# A minibinder against a DUF1801 protein

The target is a DUF1801 domain-containing protein from Mycoplasmatota.

Target sequence: MPKEGIFYMVEEKTPEGIRHDLHYANKQIIPLQQSCLKFLNELCIAHLTTLKGRLDAIRLRFNLHKNIPIYISPCLVLMTVKAGNKKYYLNYYKIAETKNLGKGKTLIAFVDGNSLILDVSITVLQNRIKTVERLLKEGPF

Starting binder: QYAGARPEDFTFFVEDGRYYAAPASALLEAEVREEARPVSLEDLGVIFSGAPGVLSPKQTRRVFRRRARFLN

The structures here were computed rather than measured, so every effect on binding is a prediction.

## The binder's loops and third helix

The first variant combined E8K and V54K, and it underperformed the starting design badly in silico. Both positions lie in binder loops, where E8 had rested against the target's E4 and V54 against its D112. Lysines might seem natural partners for those acids, but the variant could not be placed reliably on the target. Nearby opposite charges were evidently not enough.

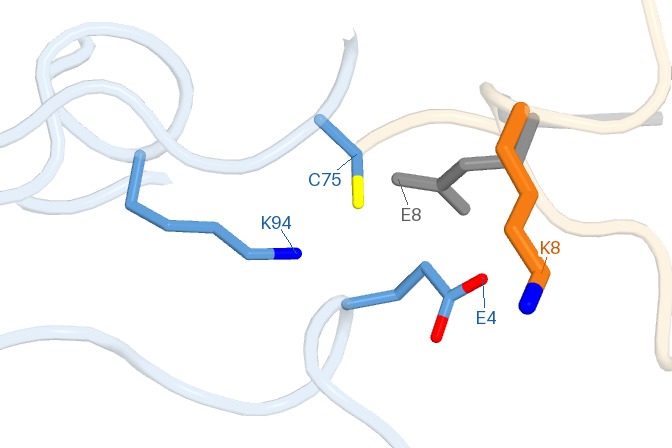
E8K overlaid on the starting pose near target E4, C75 and K94, with the old side chain gray, the new one orange and target residues blue. Only one of the repeated predictions is pictured each time, with dashes for its possible hydrogen bonds; the text counts only contacts that most of the models share.

V32I with R67H was predicted to stabilize the complex, and this variant became the parent. Position 32, in the binder's first helix, made no lasting target contact with either side chain. In the third helix, R67 had leaned on the target's Y93 while holding a positive charge near its K94. Histidine, mostly neutral, kept the tyrosine contact without that repulsion, a plausible source of the gain. Elsewhere, binder R66 formed a salt bridge with target E133, binder R62 lost one with target E97, and binder E8 now had its charge close to target E4.

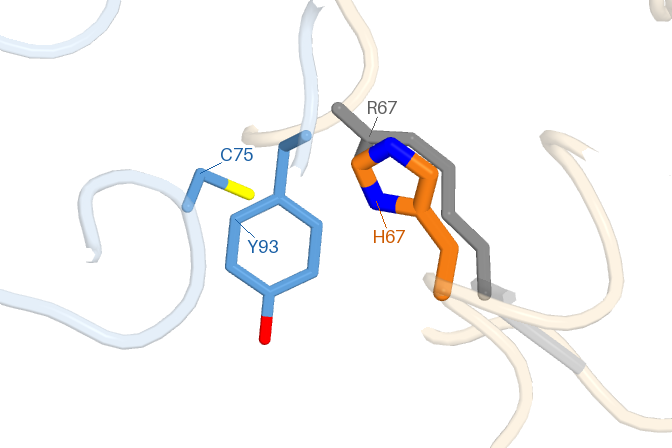
R67H beside the target's C75 and Y93.

## The target strand at A96 and E97

Next came R6Y and Q59Y, which together underperformed the parent in silico. R6, in a binder loop, had only grazed the target's P2, and tyrosine lost that touch. Q59, in the third helix, had lain against target A96 and hydrogen-bonded to E97. Its replacement touched both but made no such bond. Binder R62 regained its salt bridge as R66 lost its own, so the missing hydrogen bond was only one possible cause.

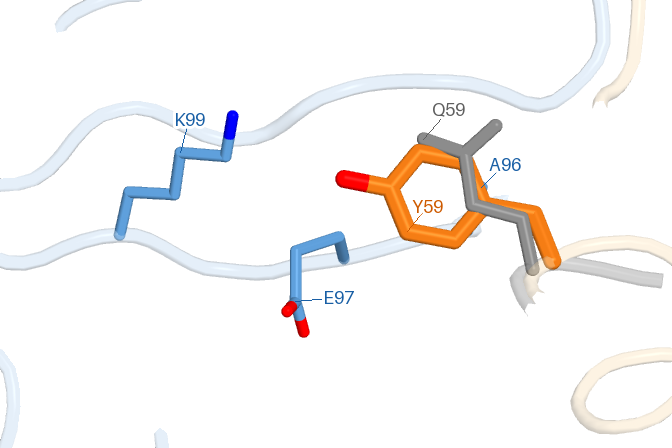
Q59Y with target residues A96, E97 and K99.

Pairing R6M with Q59R was predicted to destabilize the complex. Methionine also lost touch with the target's P2. Arginine at binder position 59 formed a salt bridge with target E97, but brought its charge close to target K99, which may have offset the benefit.

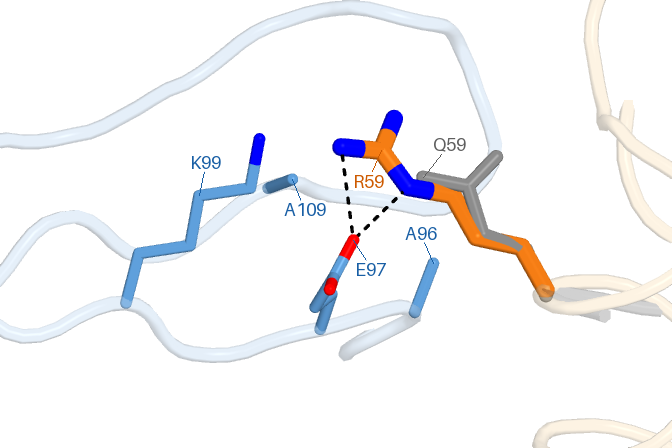
Q59R among the target's A96, E97, K99 and A109.

## Away from the contact surface

R18Q and L28S outperformed the parent in silico, and both were carried forward. Position 18 lies in the binder's second strand and position 28 in a loop. Neither engaged the target consistently before or after, so the contacts do not explain the improvement.

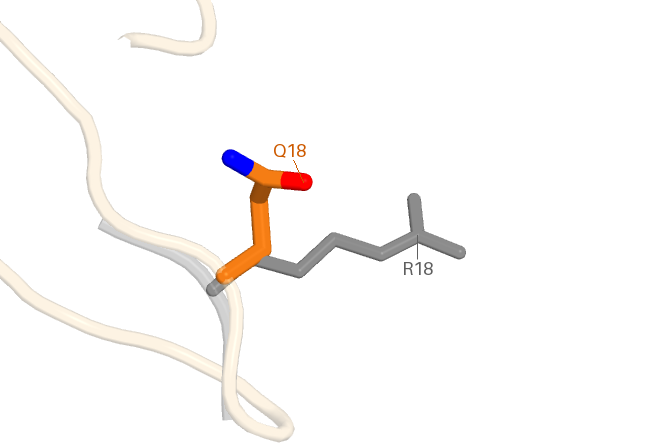
R18Q, with no target residue near enough to be drawn.

## Around the target's V111

The variant carrying R6S and L55I was predicted to destabilize the complex. In a binder loop, isoleucine preserved L55's hydrophobic contact with target V111, while serine lost the faint touch on target P2. Binder Q59 settled against target E97, but E8 left the target's C75 and R62 lost a hydrogen bond to the backbone of target A96. Isoleucine's different branching may have nudged the pose, although the loss of R6 could also have been responsible.

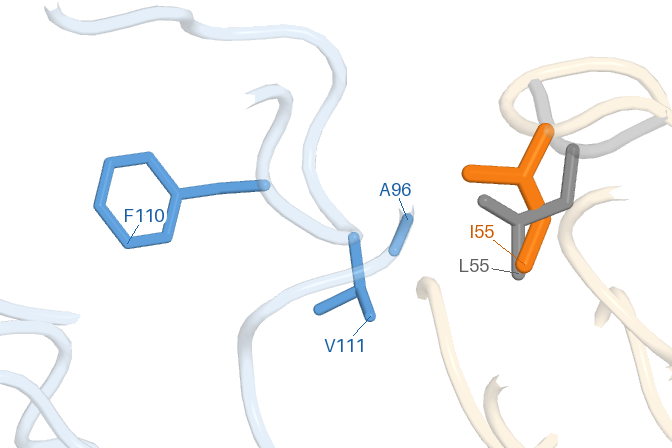
L55I next to target A96, F110 and V111.

L55A with Q59E fell far behind the parent in silico, and no dependable binding pose emerged. Alanine removed most of the side chain that had met the target's V111. Glutamate replaced an amide that could donate a hydrogen bond to target E97 with a like charge. Either could have been costly.

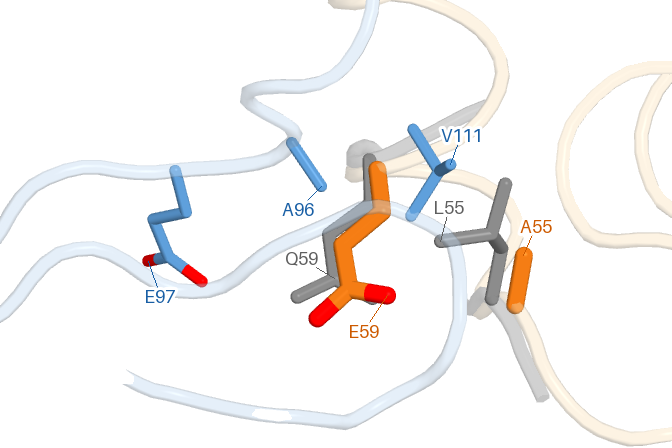
Q59E and L55A laid onto the parent's pose, near target A96, E97 and V111.

## The third helix and the target's backbone

A large predicted destabilization followed Q59M and R66Y, with the binder's placement left uncertain. Methionine could not reproduce Q59's hydrogen bond to target E97. R66, also in the third helix, had lain along the target's Y92 and hydrogen-bonded to the backbone of its I95. A rigid tyrosine may have been unable to follow the path of that long, flexible side chain.

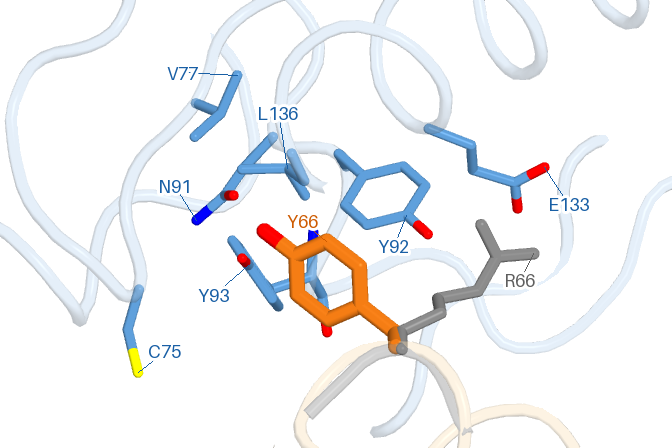
R66Y overlaid on the parent's pose, with target residues including Y92, Y93 and E133.

P7I and R62P also underperformed by a wide margin in silico, yielding no trustworthy pose. The binder's loop residue P7 had just brushed target C75 and K94, and R62 had hydrogen-bonded to the backbone of target A96. Proline lacks the backbone NH that a helix relies on, so it may have distorted the third helix, while losing P7 may have loosened the loop.

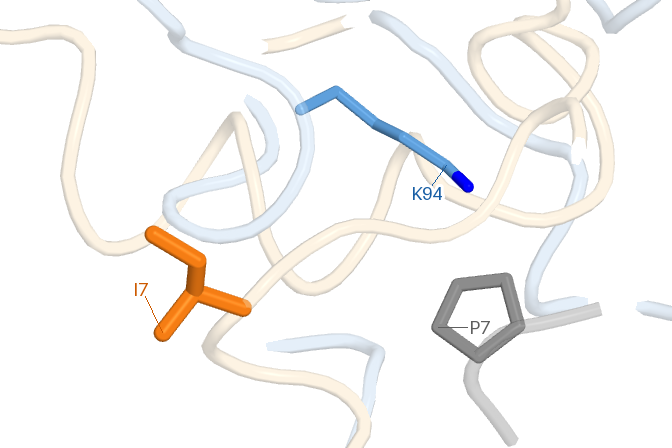
P7I laid onto the parent's pose near the target's K94.

K58E with R62M was predicted to stabilize the complex, giving a new parent. Position 58, in the third helix, had no persistent target contact either way. Methionine gave up R62's backbone hydrogen bond and only skimmed target A96, so that bond appeared dispensable. The contacts offer no clear reason for the gain, though methionine suits helices and the pair made a very basic helix less positive.

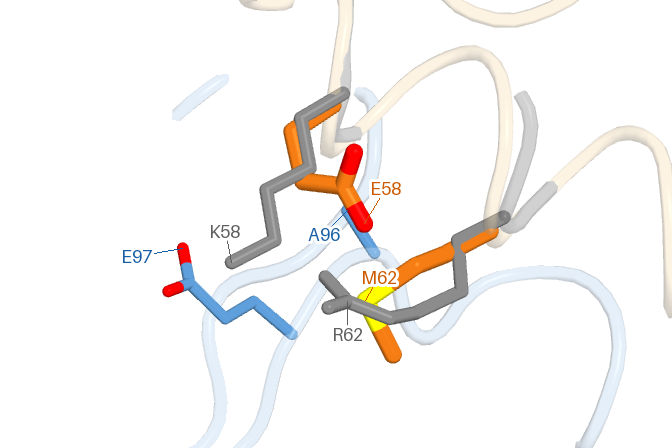
R62M and K58E with the target's A96 and E97.

E8A combined with Q59Y strongly underperformed this parent in silico. Alanine kept the binder's contacts with target E4 and C75 and removed the like-charge pairing with E4. Tyrosine lay across target A96 and E97, hydrogen-bonding to K99 instead of E97. Binder R6 also settled onto target P2, and R66 formed a salt bridge with target E133. These extra contacts did not rescue the variant, which suggests that Q59's particular bond, or E8 itself, mattered more.

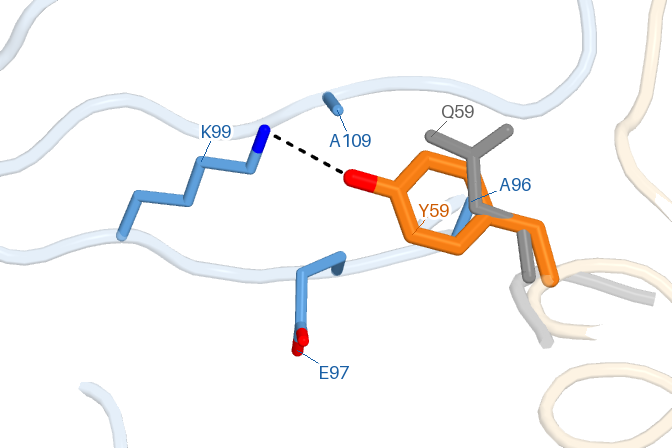
Q59Y near target A96, E97, K99 and A109.

## The V111 loop and the tyrosine pair

F48L and L55A were predicted to destabilize the complex severely, and the pose became unreliable. F48, in the binder's second helix, had been at the fringe of the target's V111, while L55 sat directly against it. Shrinking both probably thinned this hydrophobic patch, and may have disturbed the binder's own packing.

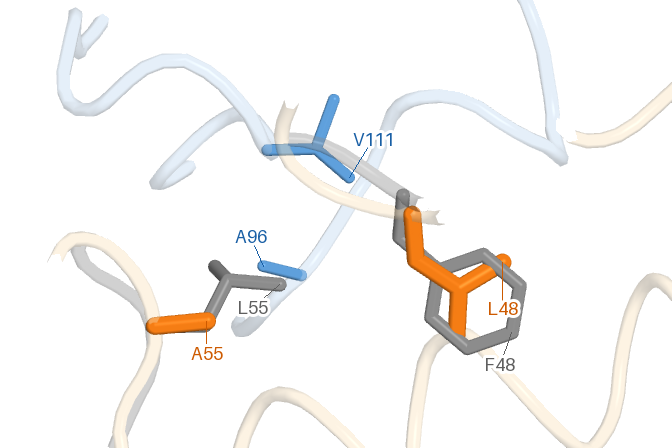
L55A and F48L overlaid on the parent's pose beside target A96 and V111.

With R66V and H67M, the design dropped far below the parent in silico and had no well-defined placement. In the parent, R66 lay against the target's Y92 and Y93 and bonded to its I95 backbone, with H67 also resting on Y93. Valine is short and has no side-chain hydrogen-bond donor, and methionine lacks histidine's flat ring, so both contacts may have suffered.

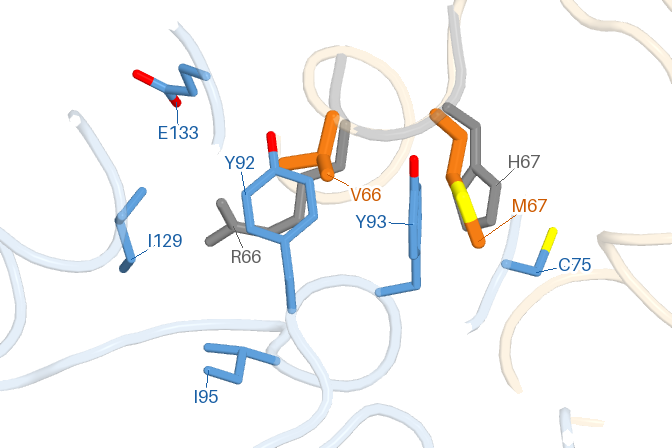
R66V and H67M laid onto the parent's pose, with target residues including Y92, Y93 and I95.

The F48M and H67V variant likewise underperformed heavily in silico, without a credible pose. It removed aromatic rings from beside the target's V111 and Y93. Valine offers less surface to a tyrosine and is less comfortable in a helix, but its effect could not be separated from the methionine's.

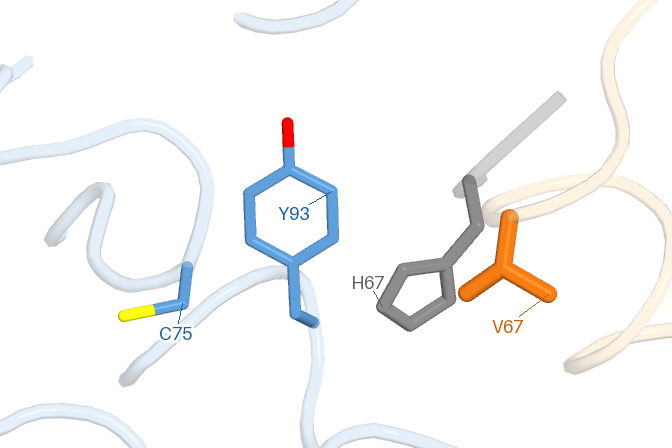
H67V beside target C75 and Y93.

For F48I with S49E, the prediction was a sharp destabilization, and the binding mode was unresolved. Both second-helix residues had lightly touched the target's V111. Glutamate may have brought an unwelcome charge near that hydrophobic side chain and the neighboring target D112, while isoleucine may not have filled phenylalanine's space.

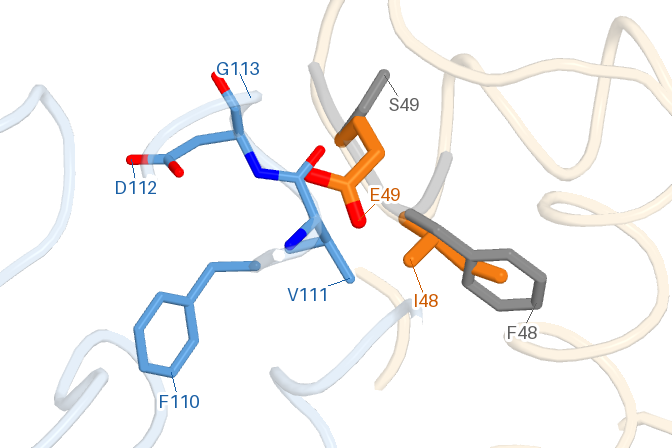
S49E and F48I overlaid on the parent's pose along target F110, V111, D112 and G113.

L55N plus Q59L lagged far behind in silico and could not be positioned with any certainty. The pair reversed the parent's chemistry, placing a polar amide where leucine had met target V111 and a hydrocarbon where glutamine had bonded to target E97. Each site plausibly lost the kind of partner it suited.

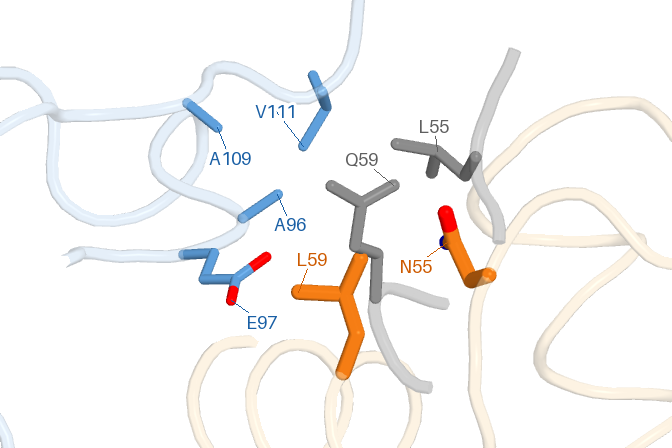
Q59L and L55N with the target's A96, E97, A109 and V111.

## The third helix and the N-terminal loop

M62F and H67I were predicted to destabilize the complex greatly, leaving the pose in doubt. Binder M62 had only skimmed target A96, and a stiffer, bulkier phenylalanine may have fitted poorly there. Isoleucine, like methionine and valine before it, removed the ring that had rested on target Y93.

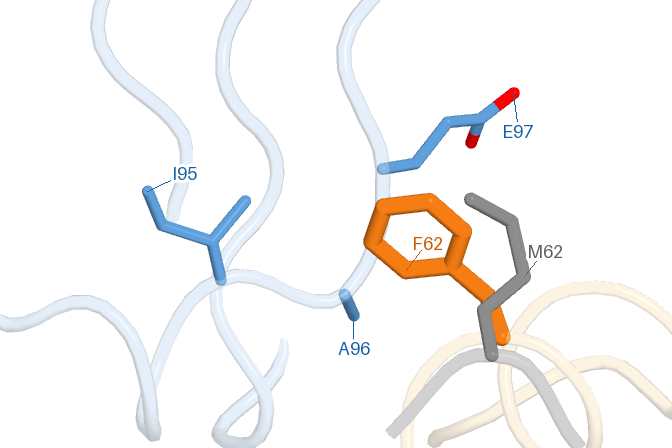
M62F next to target I95, A96 and E97.

Substituting E8T and L55H produced a variant that underperformed drastically in silico, again with no reliable placement. Threonine shortened the binder side chain that had touched target E4 and C75, and histidine put a polar ring where leucine had met target V111. Removing the like charge beside E4 was not enough to compensate for whatever was lost.

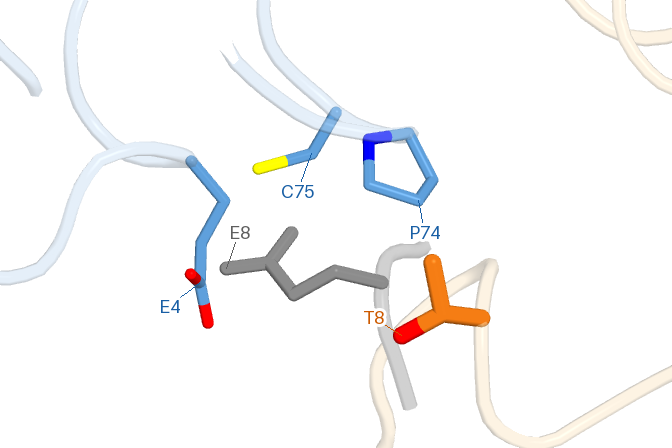
E8T near the target's E4, P74 and C75.

R6W with R66K was predicted to destabilize the complex. Tryptophan expanded R6's slight touch on target P2 into contact with P2, G5, Y24 and A25. Lysine still lay against target Y92 and Y93, and hydrogen-bonded to the backbone of both Y92 and I95. The interface looked richer, so the contacts do not account for the setback.

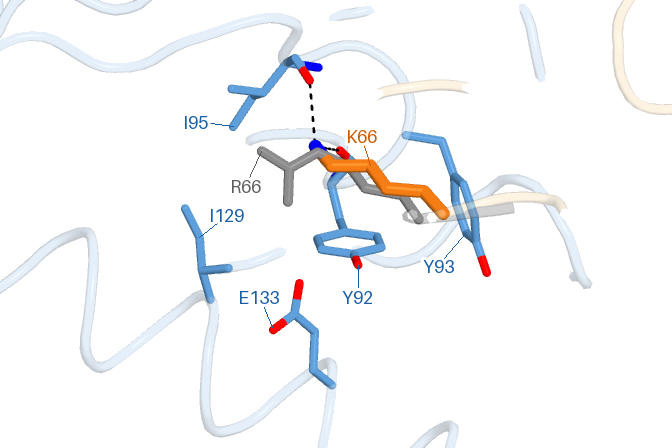
R66K among target Y92, Y93, I95, I129 and E133.

## The complex as a whole

The best design carried R18Q, L28S, V32I, K58E, R62M and R67H. It far outperformed the starting binder in silico, and its interface was modeled with confidence.

Final binder: QYAGARPEDFTFFVEDGQYYAAPASALSEAEIREEARPVSLEDLGVIFSGAPGVLSPEQTRMVFRRHARFLN

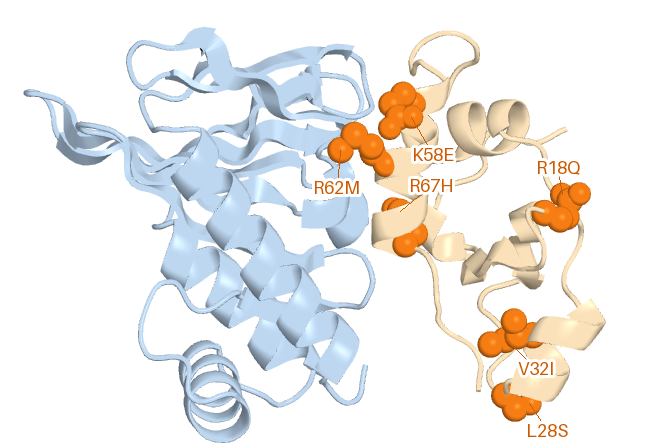
The final complex, with the target pale blue, the binder pale orange and side chains that differ from the start shown as orange spheres.

## What this target wants

Because substitutions came in pairs, the preferences at single positions are inferences. The predictions favor hydrophobic side chains around the target's V111: leucine at binder position 55, valine at 63, which also meets target A96, and phenylalanine nearby at 48. Binder V54 rests against target D112. V63 was never varied, but every variant that replaced F48, V54 or L55 did worse.

Along the third helix, the predictions favor a neutral hydrogen-bond donor, glutamine, at 59 for the target's E97. Position 66 suits a long donor, with arginine preferred, that can lie along target Y92 and Y93 and reach the I95 backbone. Position 67 suits histidine, which offers a ring to target Y93 with little charge near K94. Methionine is accommodated at 62.

In the binder's N-terminal loop, the predictions favor keeping R6, despite its slight contact, and E8, despite its charge near target E4. They argue against small or polar residues at 55, aliphatic ones at 67 and proline within the third helix. They also caution against choosing a side chain just because it adds a salt bridge or more contact, since several variants did so and still fell behind their parent.